# A nanobody against a winged helix-turn-helix regulator

The starting design was a 112-residue nanobody modelled against a winged helix-turn-helix transcriptional regulator from Thermoprotei, possibly a single domain of that protein.

Target: MTNIHVIPTVNISKKSYQTKFNMPRRQTDKVFERKEQIIEFLKKYGELTTSRLIQLTGLSHSQIFYVLKLLEKENIIKEVKRGKIAYWKLVEAKEA

Starting nanobody: EVQLVESGGGLVQAGGSLRLSCVASGIILDDDIMAWYRQPPGNERDWVATIHGDDTMYADSVKGRFTVSRDNAKNTLYLQMNSLEPEDTATYYCWDFDDDIWGQGTLVTVSS

Predicted structure:
């Protein structure tokens, strides 16, 4: 039994291995990927300014603004001010 | 190749209404994330409203007065502006999230 349907990964005819691409998860909604990216950075660094998030993600000011507004609306992140500077952090979700 | 063209701006008295249009070419608007921004004279560009599919969000200053909508058959984004105030005077821009593309803007002047 010799099944070789791998090559394509990087290799030859991509049609062979992409037979399962009809799932909804393959939608090209970039905003979902950016939400997850920002959450991971906040887990790693704790608090980050908008400027730092722009630097880390490569998003424009308008793009990051929308993703942050969306995450804030979903109560995943919140803004915390320290003096004149605003930081974003994950909303505390742990409960006993 | 991708272009956004705003229109519908003009001079209107306080309390009046206007509808702005943003015609897209080179992309299909469909369920894309689109927004309206505005730049008051001498100020920075401020967010006004965003549409993503059927979901909308509005800046606090325009909630209840402005409505963003989309007509996919015409590949056009709209901003209905009611109960206009002098503070709404600005150049209005439409914006596409995926490509970070801006239109050239349409001027709205609200006189008291």

Numbering runs sequentially along each chain rather than following an antibody scheme. Every structure and outcome here came from computer prediction, and none from an assay.

The binder lay mainly along the target helix containing S62 through K73. Its I33, T50, H52, M57 and F97 gathered around target Y66, and F97 also reached target V31, Q63 and V67. Binder W47 rested on target F65 and K69, W95 and W102 covered target S62, and D100 hydrogen-bonded to target S60. Each mutant was compared with the working design, the best binder up to that point.

## CDR1 and the acidic stretch of CDR3

With D31N in CDR1, the complex was predicted to be more tightly bound. Neither side chain held a steady contact, but the pose shifted: binder I27 met target R26, I28 paired its backbone with target P24, and D30 formed a salt bridge with target R25. The benefit therefore seemed indirect. This mutant became the working design.

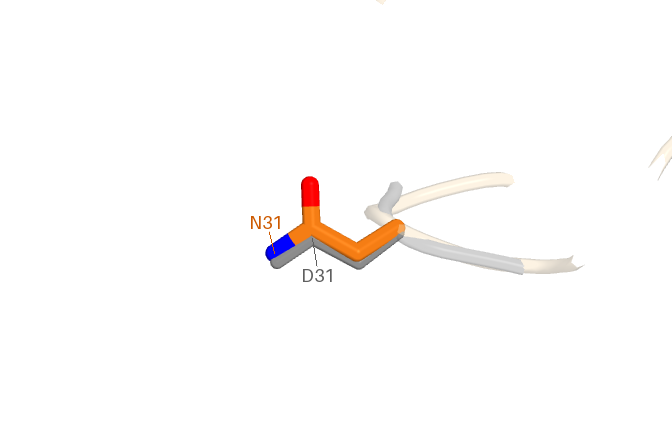
D31N, with the old binder laid onto the new pose and no target residue near enough to draw; close-ups show old side chains in gray, new ones in orange and target residues in blue. Only one of the repeated predictions is pictured each time, with dashes for its possible hydrogen bonds; a bond that most other predictions lack is treated as absent in the text.

The D30E/M57Q/F97W/D98Q mutant was predicted to be a far weaker binder. It had no reliable placement on the target. The edits enlarged binder F97, which had fitted among target V31, R34, Q63, Y66 and V67, and removed the charge pairing D98 with target R26. They also altered the binder's contacts with target R25 and Y66, so no single cause could be assigned.

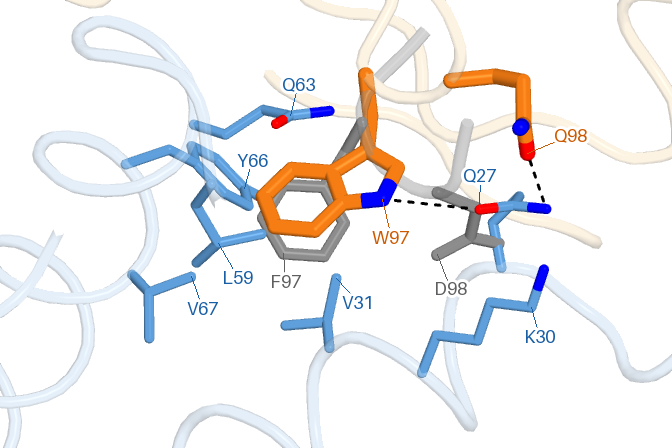
F97W and D98Q beside target K30, V31, Q63, Y66 and V67.

For I33N/F97R/D98E/D99F, the computed result was a large loss of binding. No dependable pose emerged. Binder I33 and F97 had both covered target V31 and Y66, a largely nonpolar patch that probably suited asparagine and arginine poorly. Binder D99 also gave up the charge that had engaged target R26 and K30.

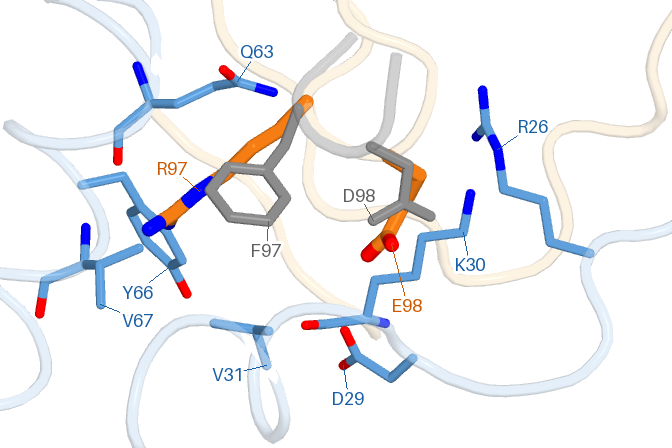
F97R and D98E laid onto the earlier pose, near target R26, K30, V31 and Y66.

Predicted binding dropped with D98N alone. The aspartate had formed a salt bridge with target R26, whereas the asparagine lay against target Q27 and K30, hydrogen-bonding to K30 through its backbone. The pose moved, and binder I27 and I28 lost contacts along target M23 to R26. Because the two side chains are similar in size, charge was the likely difference.

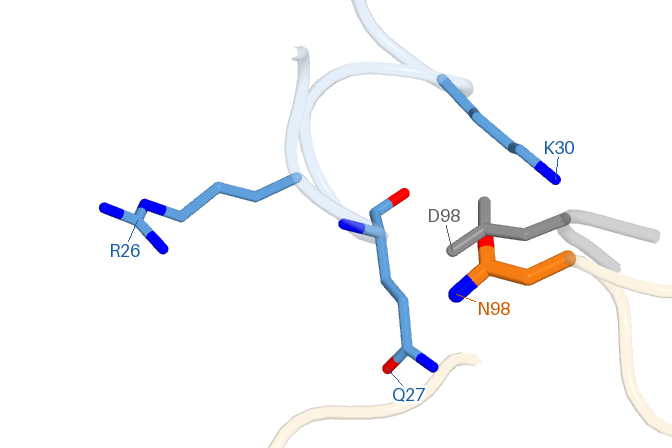
D98N with target R26, Q27 and K30.

With G26N/D32N/D96Q/D98S, the modelled complex seemed more loosely bound. Binder D32, D96 and D98 had all formed salt bridges with target R26. Their neutral replacements lay by target Q27 instead, with N32 and S98 hydrogen-bonding to it, while binder N26 only grazed target R25. The new hydrogen bonds apparently did not repay the lost charge pairs and CDR1 contacts.

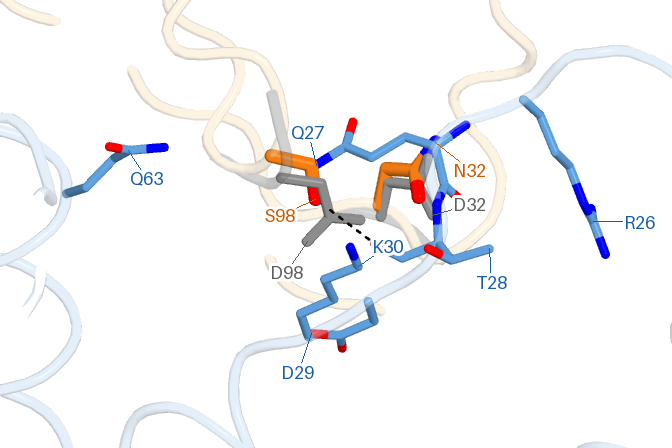
D98S and D32N near target R26, Q27, T28 and K30.

The I27V/I28F/D98P/D100V mutant was expected to bind much more weakly. Its position on the target was unresolved. The edits reshaped the CDR1 residues that had touched target M23 to R26, and replaced the CDR3 aspartates bonded to target R26 and S60. Neither proline nor valine could make those side-chain bonds, though each edit's share was unknown.

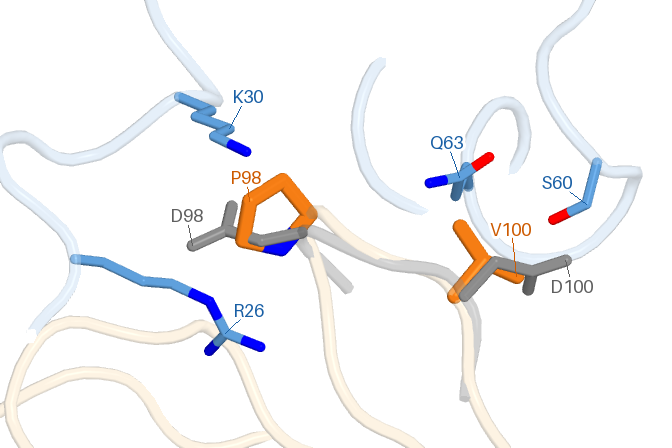
D98P and D100V laid onto the earlier pose, near target R26, K30, S60 and Q63.

For I28V/I33A/M57E/D100L, the prediction was a steep loss against the working design. The model found no convincing arrangement. Binder I33 and M57 had both leaned on target Y66, so shrinking one and charging the other may have left that ring poorly covered. Binder I28 was also shortened, and leucine could not keep D100's hydrogen bond to target S60.

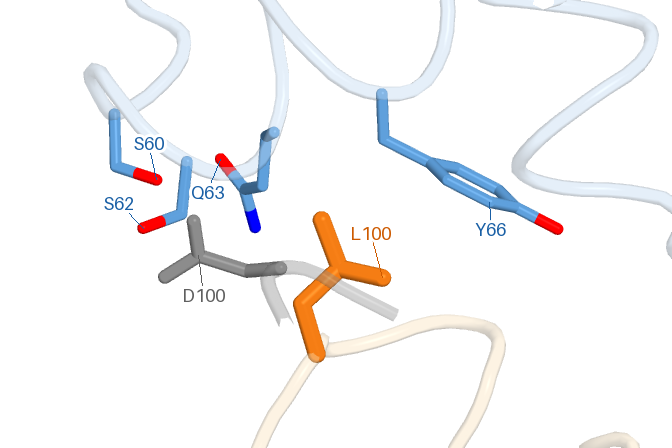
D100L beside target S60, S62, Q63 and Y66.

## Around target T28 and Y66

Given N31D/D32T/H52Q/F97Y, predicted binding rose. In a shifted pose, binder D31 formed a salt bridge with target R26, while T32 only brushed that arginine. Binder Q52 kept the hydrogen bond to target Y66. Binder Y97 preserved the packing on target V31, Q63 and Y66 and added Q27 and T28, and D98 gained hydrogen bonds to target T28.

No edit could be credited alone, and all were carried into the new working design. Aspartate had returned to binder position 31, where removing it had earlier helped, so its value seemed to depend on its neighbours and the pose.

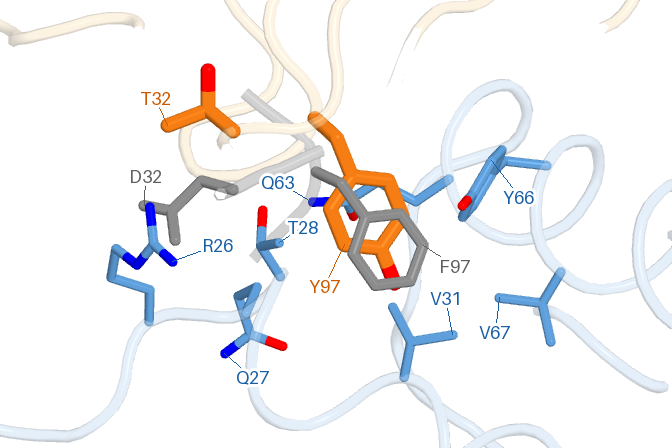
F97Y and D32T among target R26, Q27, T28, V31, Q63 and Y66.

With T32S/T56N/Y97R/D100I, the complex was predicted to be far more loosely bound. The binder landed elsewhere, with R97 against target I39, I76 and L90, and I100 against target E36, I39 and E40. Binder S32 and N56 had no lasting contacts. Losing both the aromatic ring and the hydrogen bond to target S60 plausibly undermined the original site.

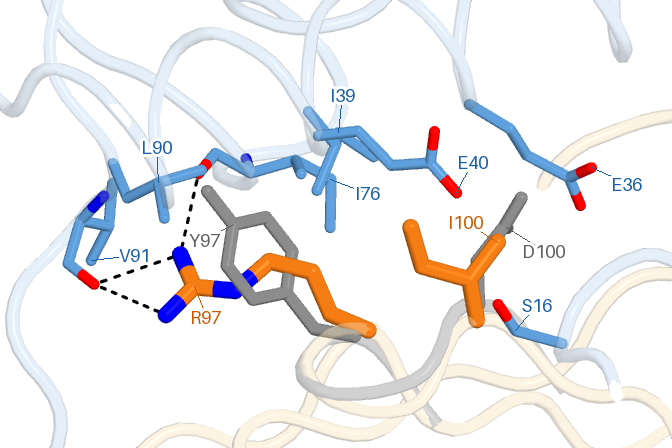
Y97R and D100I, with the old binder laid onto the new pose, near target E36, I39, E40, I76 and L90.

The D98F mutant was a much weaker binder in the prediction. Binder D98 had touched target R26 and hydrogen-bonded to the backbone of target Q27 and T28 and to the T28 side chain. Phenylalanine offered bulk with no acceptor for those bonds, and no trustworthy pose remained. As with D98N, the site appeared to prefer a small acid.

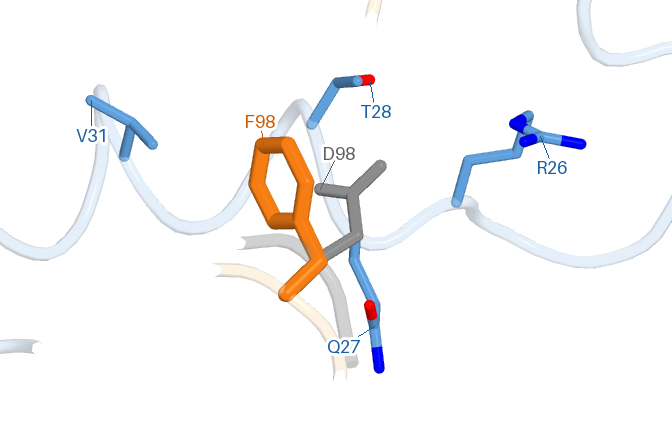
D98F near target R26, Q27, T28 and V31.

For T56R in CDR2, the computed result was a loss of binding. The backbone of binder T56 had hydrogen-bonded to target K73, and the arginine made no consistent contact. A positive charge near that lysine may have been unfavorable, but the contacts did not establish why a backbone bond disappeared.

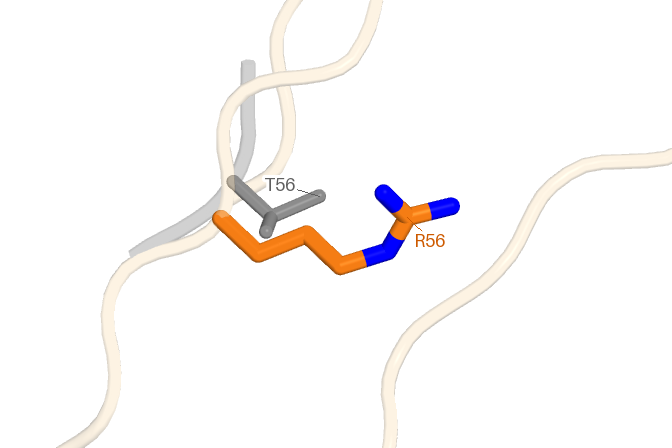
T56R, with no target residue close enough to draw.

Predicted binding fell with I33V in CDR1. Isoleucine had reached both target T28 and Y66, while valine, one carbon smaller, kept only Y66. The pose shifted, binder Y97 lost target T28, and D98 lost contacts with target R26 and T28. The longer side chain probably helped seat the loops on this patch.

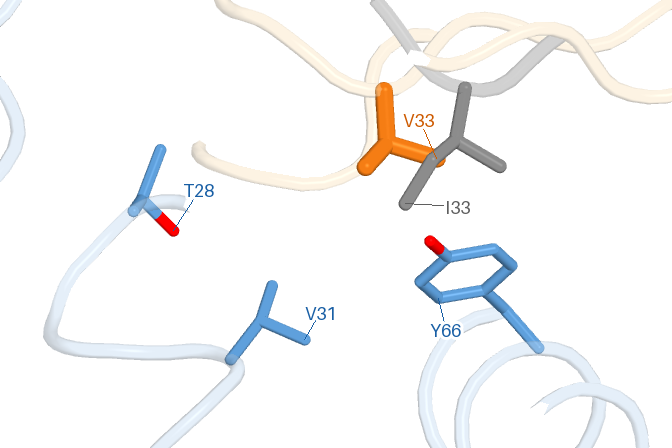
I33V with target T28, V31 and Y66.

With T32D/Q52K/D54G/Y97F, the modelled complex seemed much more loosely bound. Binder D32 lay on target Q27, K52 lacked the hydrogen bond to target Y66, and position 54 still had no steady partner. Binder F97 kept the central packing but not target Q27 and T28, and D31 lost its salt bridge to target R26 as the pose moved. Phenylalanine had served in earlier working designs, so the ring change alone was an uncertain explanation.

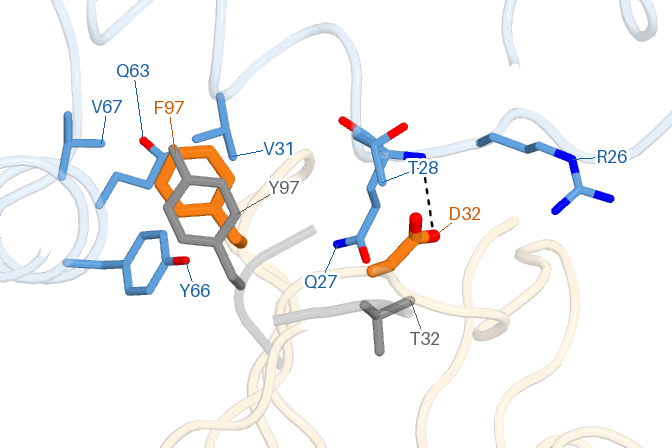
Y97F and T32D near target R26, Q27, T28, V31, Q63 and Y66.

## CDR1, CDR3 and target R26 to K30

The L29D mutant was predicted to be the stronger binder. Binder position 29 had no steady contact before or after. Nearby, binder D31 settled against target R26 and Q27 and gained a hydrogen bond to the Q27 backbone, although some contacts lapsed, including binder Q52's bond to target Y66. The edit may have acted through loop shape or added negative charge. It was kept in the working design.

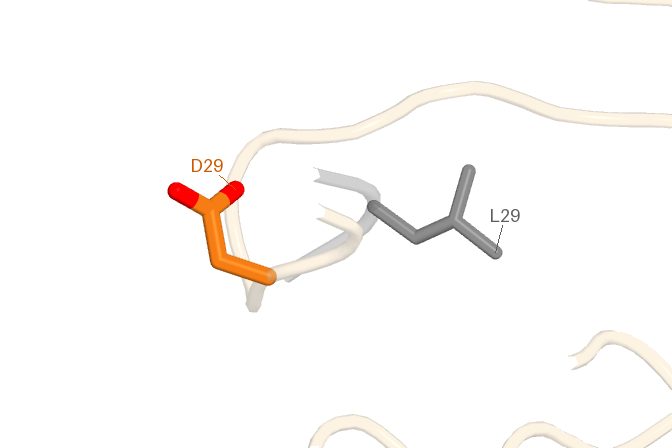
L29D, with the old binder laid onto the new pose and no target residue close enough to draw.

For D31F, the prediction was a loss relative to the working design. Binder D31 had combined a salt bridge to target R26 with hydrogen bonds to target Q27 and T28. Phenylalanine merely skimmed T28, and binder I33 lost its hold on target Q27. Contacts regained elsewhere apparently did not make up for this polar network.

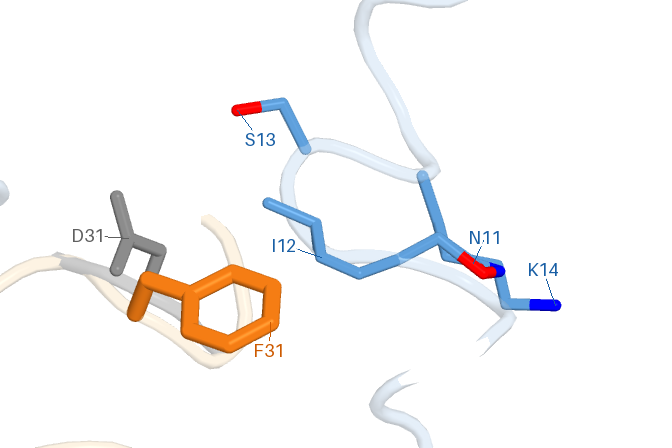
D31F, with the old binder laid onto the new pose, near target N11, I12, S13 and K14.

Given W95Y/Y97R/D98S/D100Q, predicted binding dropped sharply. No credible pose was found. Binder W95 and Y97 had packed around target Q63, D98 had formed a salt bridge with target K30, and D100 had bonded to target S60. So much of CDR3 changed together that the loss could not be traced to one residue.

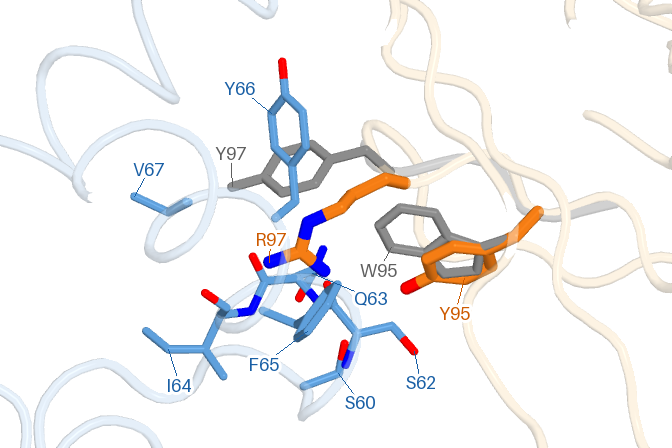
Y97R and W95Y laid onto the earlier pose, near target S62, Q63, Y66 and V67.

With D31E, the complex was predicted to be more loosely bound. Glutamate kept the charge but lost the bonds to target R26, Q27 and T28, and sat close to the negatively charged target D29. Binder I33 again lost target Q27. Length therefore seemed to matter here as well as charge.

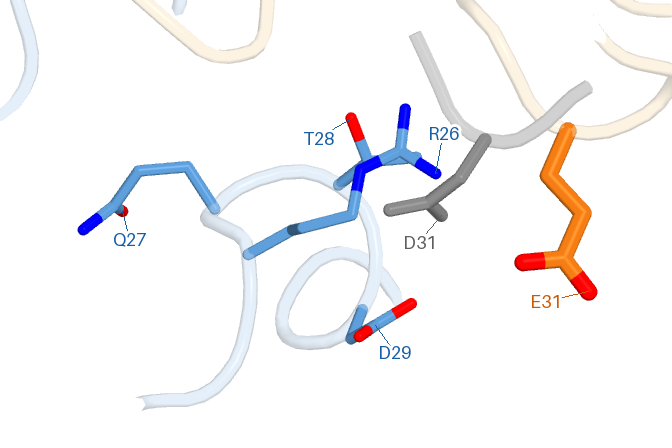
D31E beside target R26, Q27, T28 and D29.

The D31N/T32D/Q52G/Y97F mutant was computed to be a far weaker binder. Binder N31 made only glancing contact with target R26 to T28, D32 scarcely reached target Q27, and G52 gave up the packing on target T28. Binder F97 kept the central contacts and added target K30. The damage probably lay around target R26 to T28, though no edit was isolated.

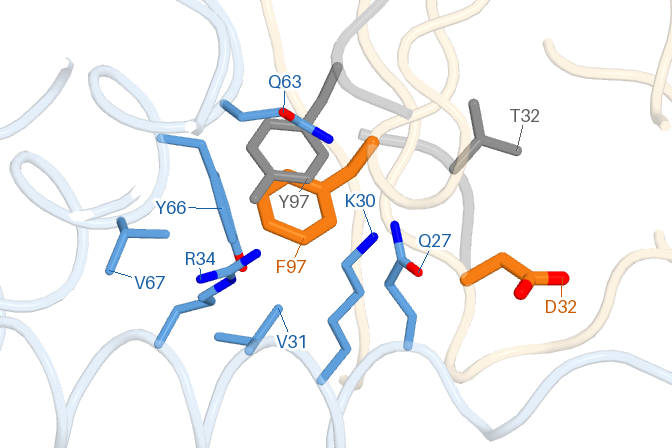
Y97F and T32D near target Q27, K30, V31, Q63, Y66 and V67.

## The whole interface

The best design overall carried L29D/D32T/H52Q/F97Y relative to the start, with D31 restored. It was predicted to bind far better than the starting nanobody, and its interface was modelled with confidence.

Final nanobody: EVQLVESGGGLVQAGGSLRLSCVASGIIDDDTIMAWYRQPPGNERDWVATIQGDDTMYADSVKGRFTVSRDNAKNTLYLQMNSLEPEDTATYYCWDYDDDIWGQGTLVTVSS

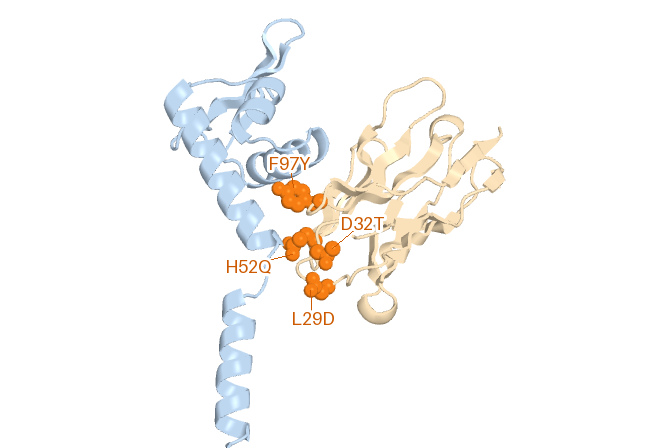
The whole final complex, with the target in pale blue, the binder in pale orange and side chains that differ from the start as orange spheres.

The predictions favored a packed centre with acidic edges. At the centre, tyrosine or phenylalanine at binder position 97 covered target V31, Q63, Y66 and V67, supported by I33 and M57 around target Y66. Framework W47 covered target F65 and K69, W95 and W102 lay on target S62, and D100 bonded to target S60, though none of these was tested alone.

Single edits gave the firmest guidance. In the final pose, the predictions favored aspartate at binder position 31, short enough to engage target R26 to T28 while avoiding target D29. They also favored aspartate at binder position 98, facing the basic R26 and K30 patch, and at position 29, which seemed to act indirectly.

They disfavored phenylalanine or glutamate at binder position 31, asparagine or phenylalanine at 98, shortening I33 and arginine at 56. Arginine at binder position 97 and replacements of D100 always accompanied large predicted losses, but only in combination with other edits, so those cautions were less certain.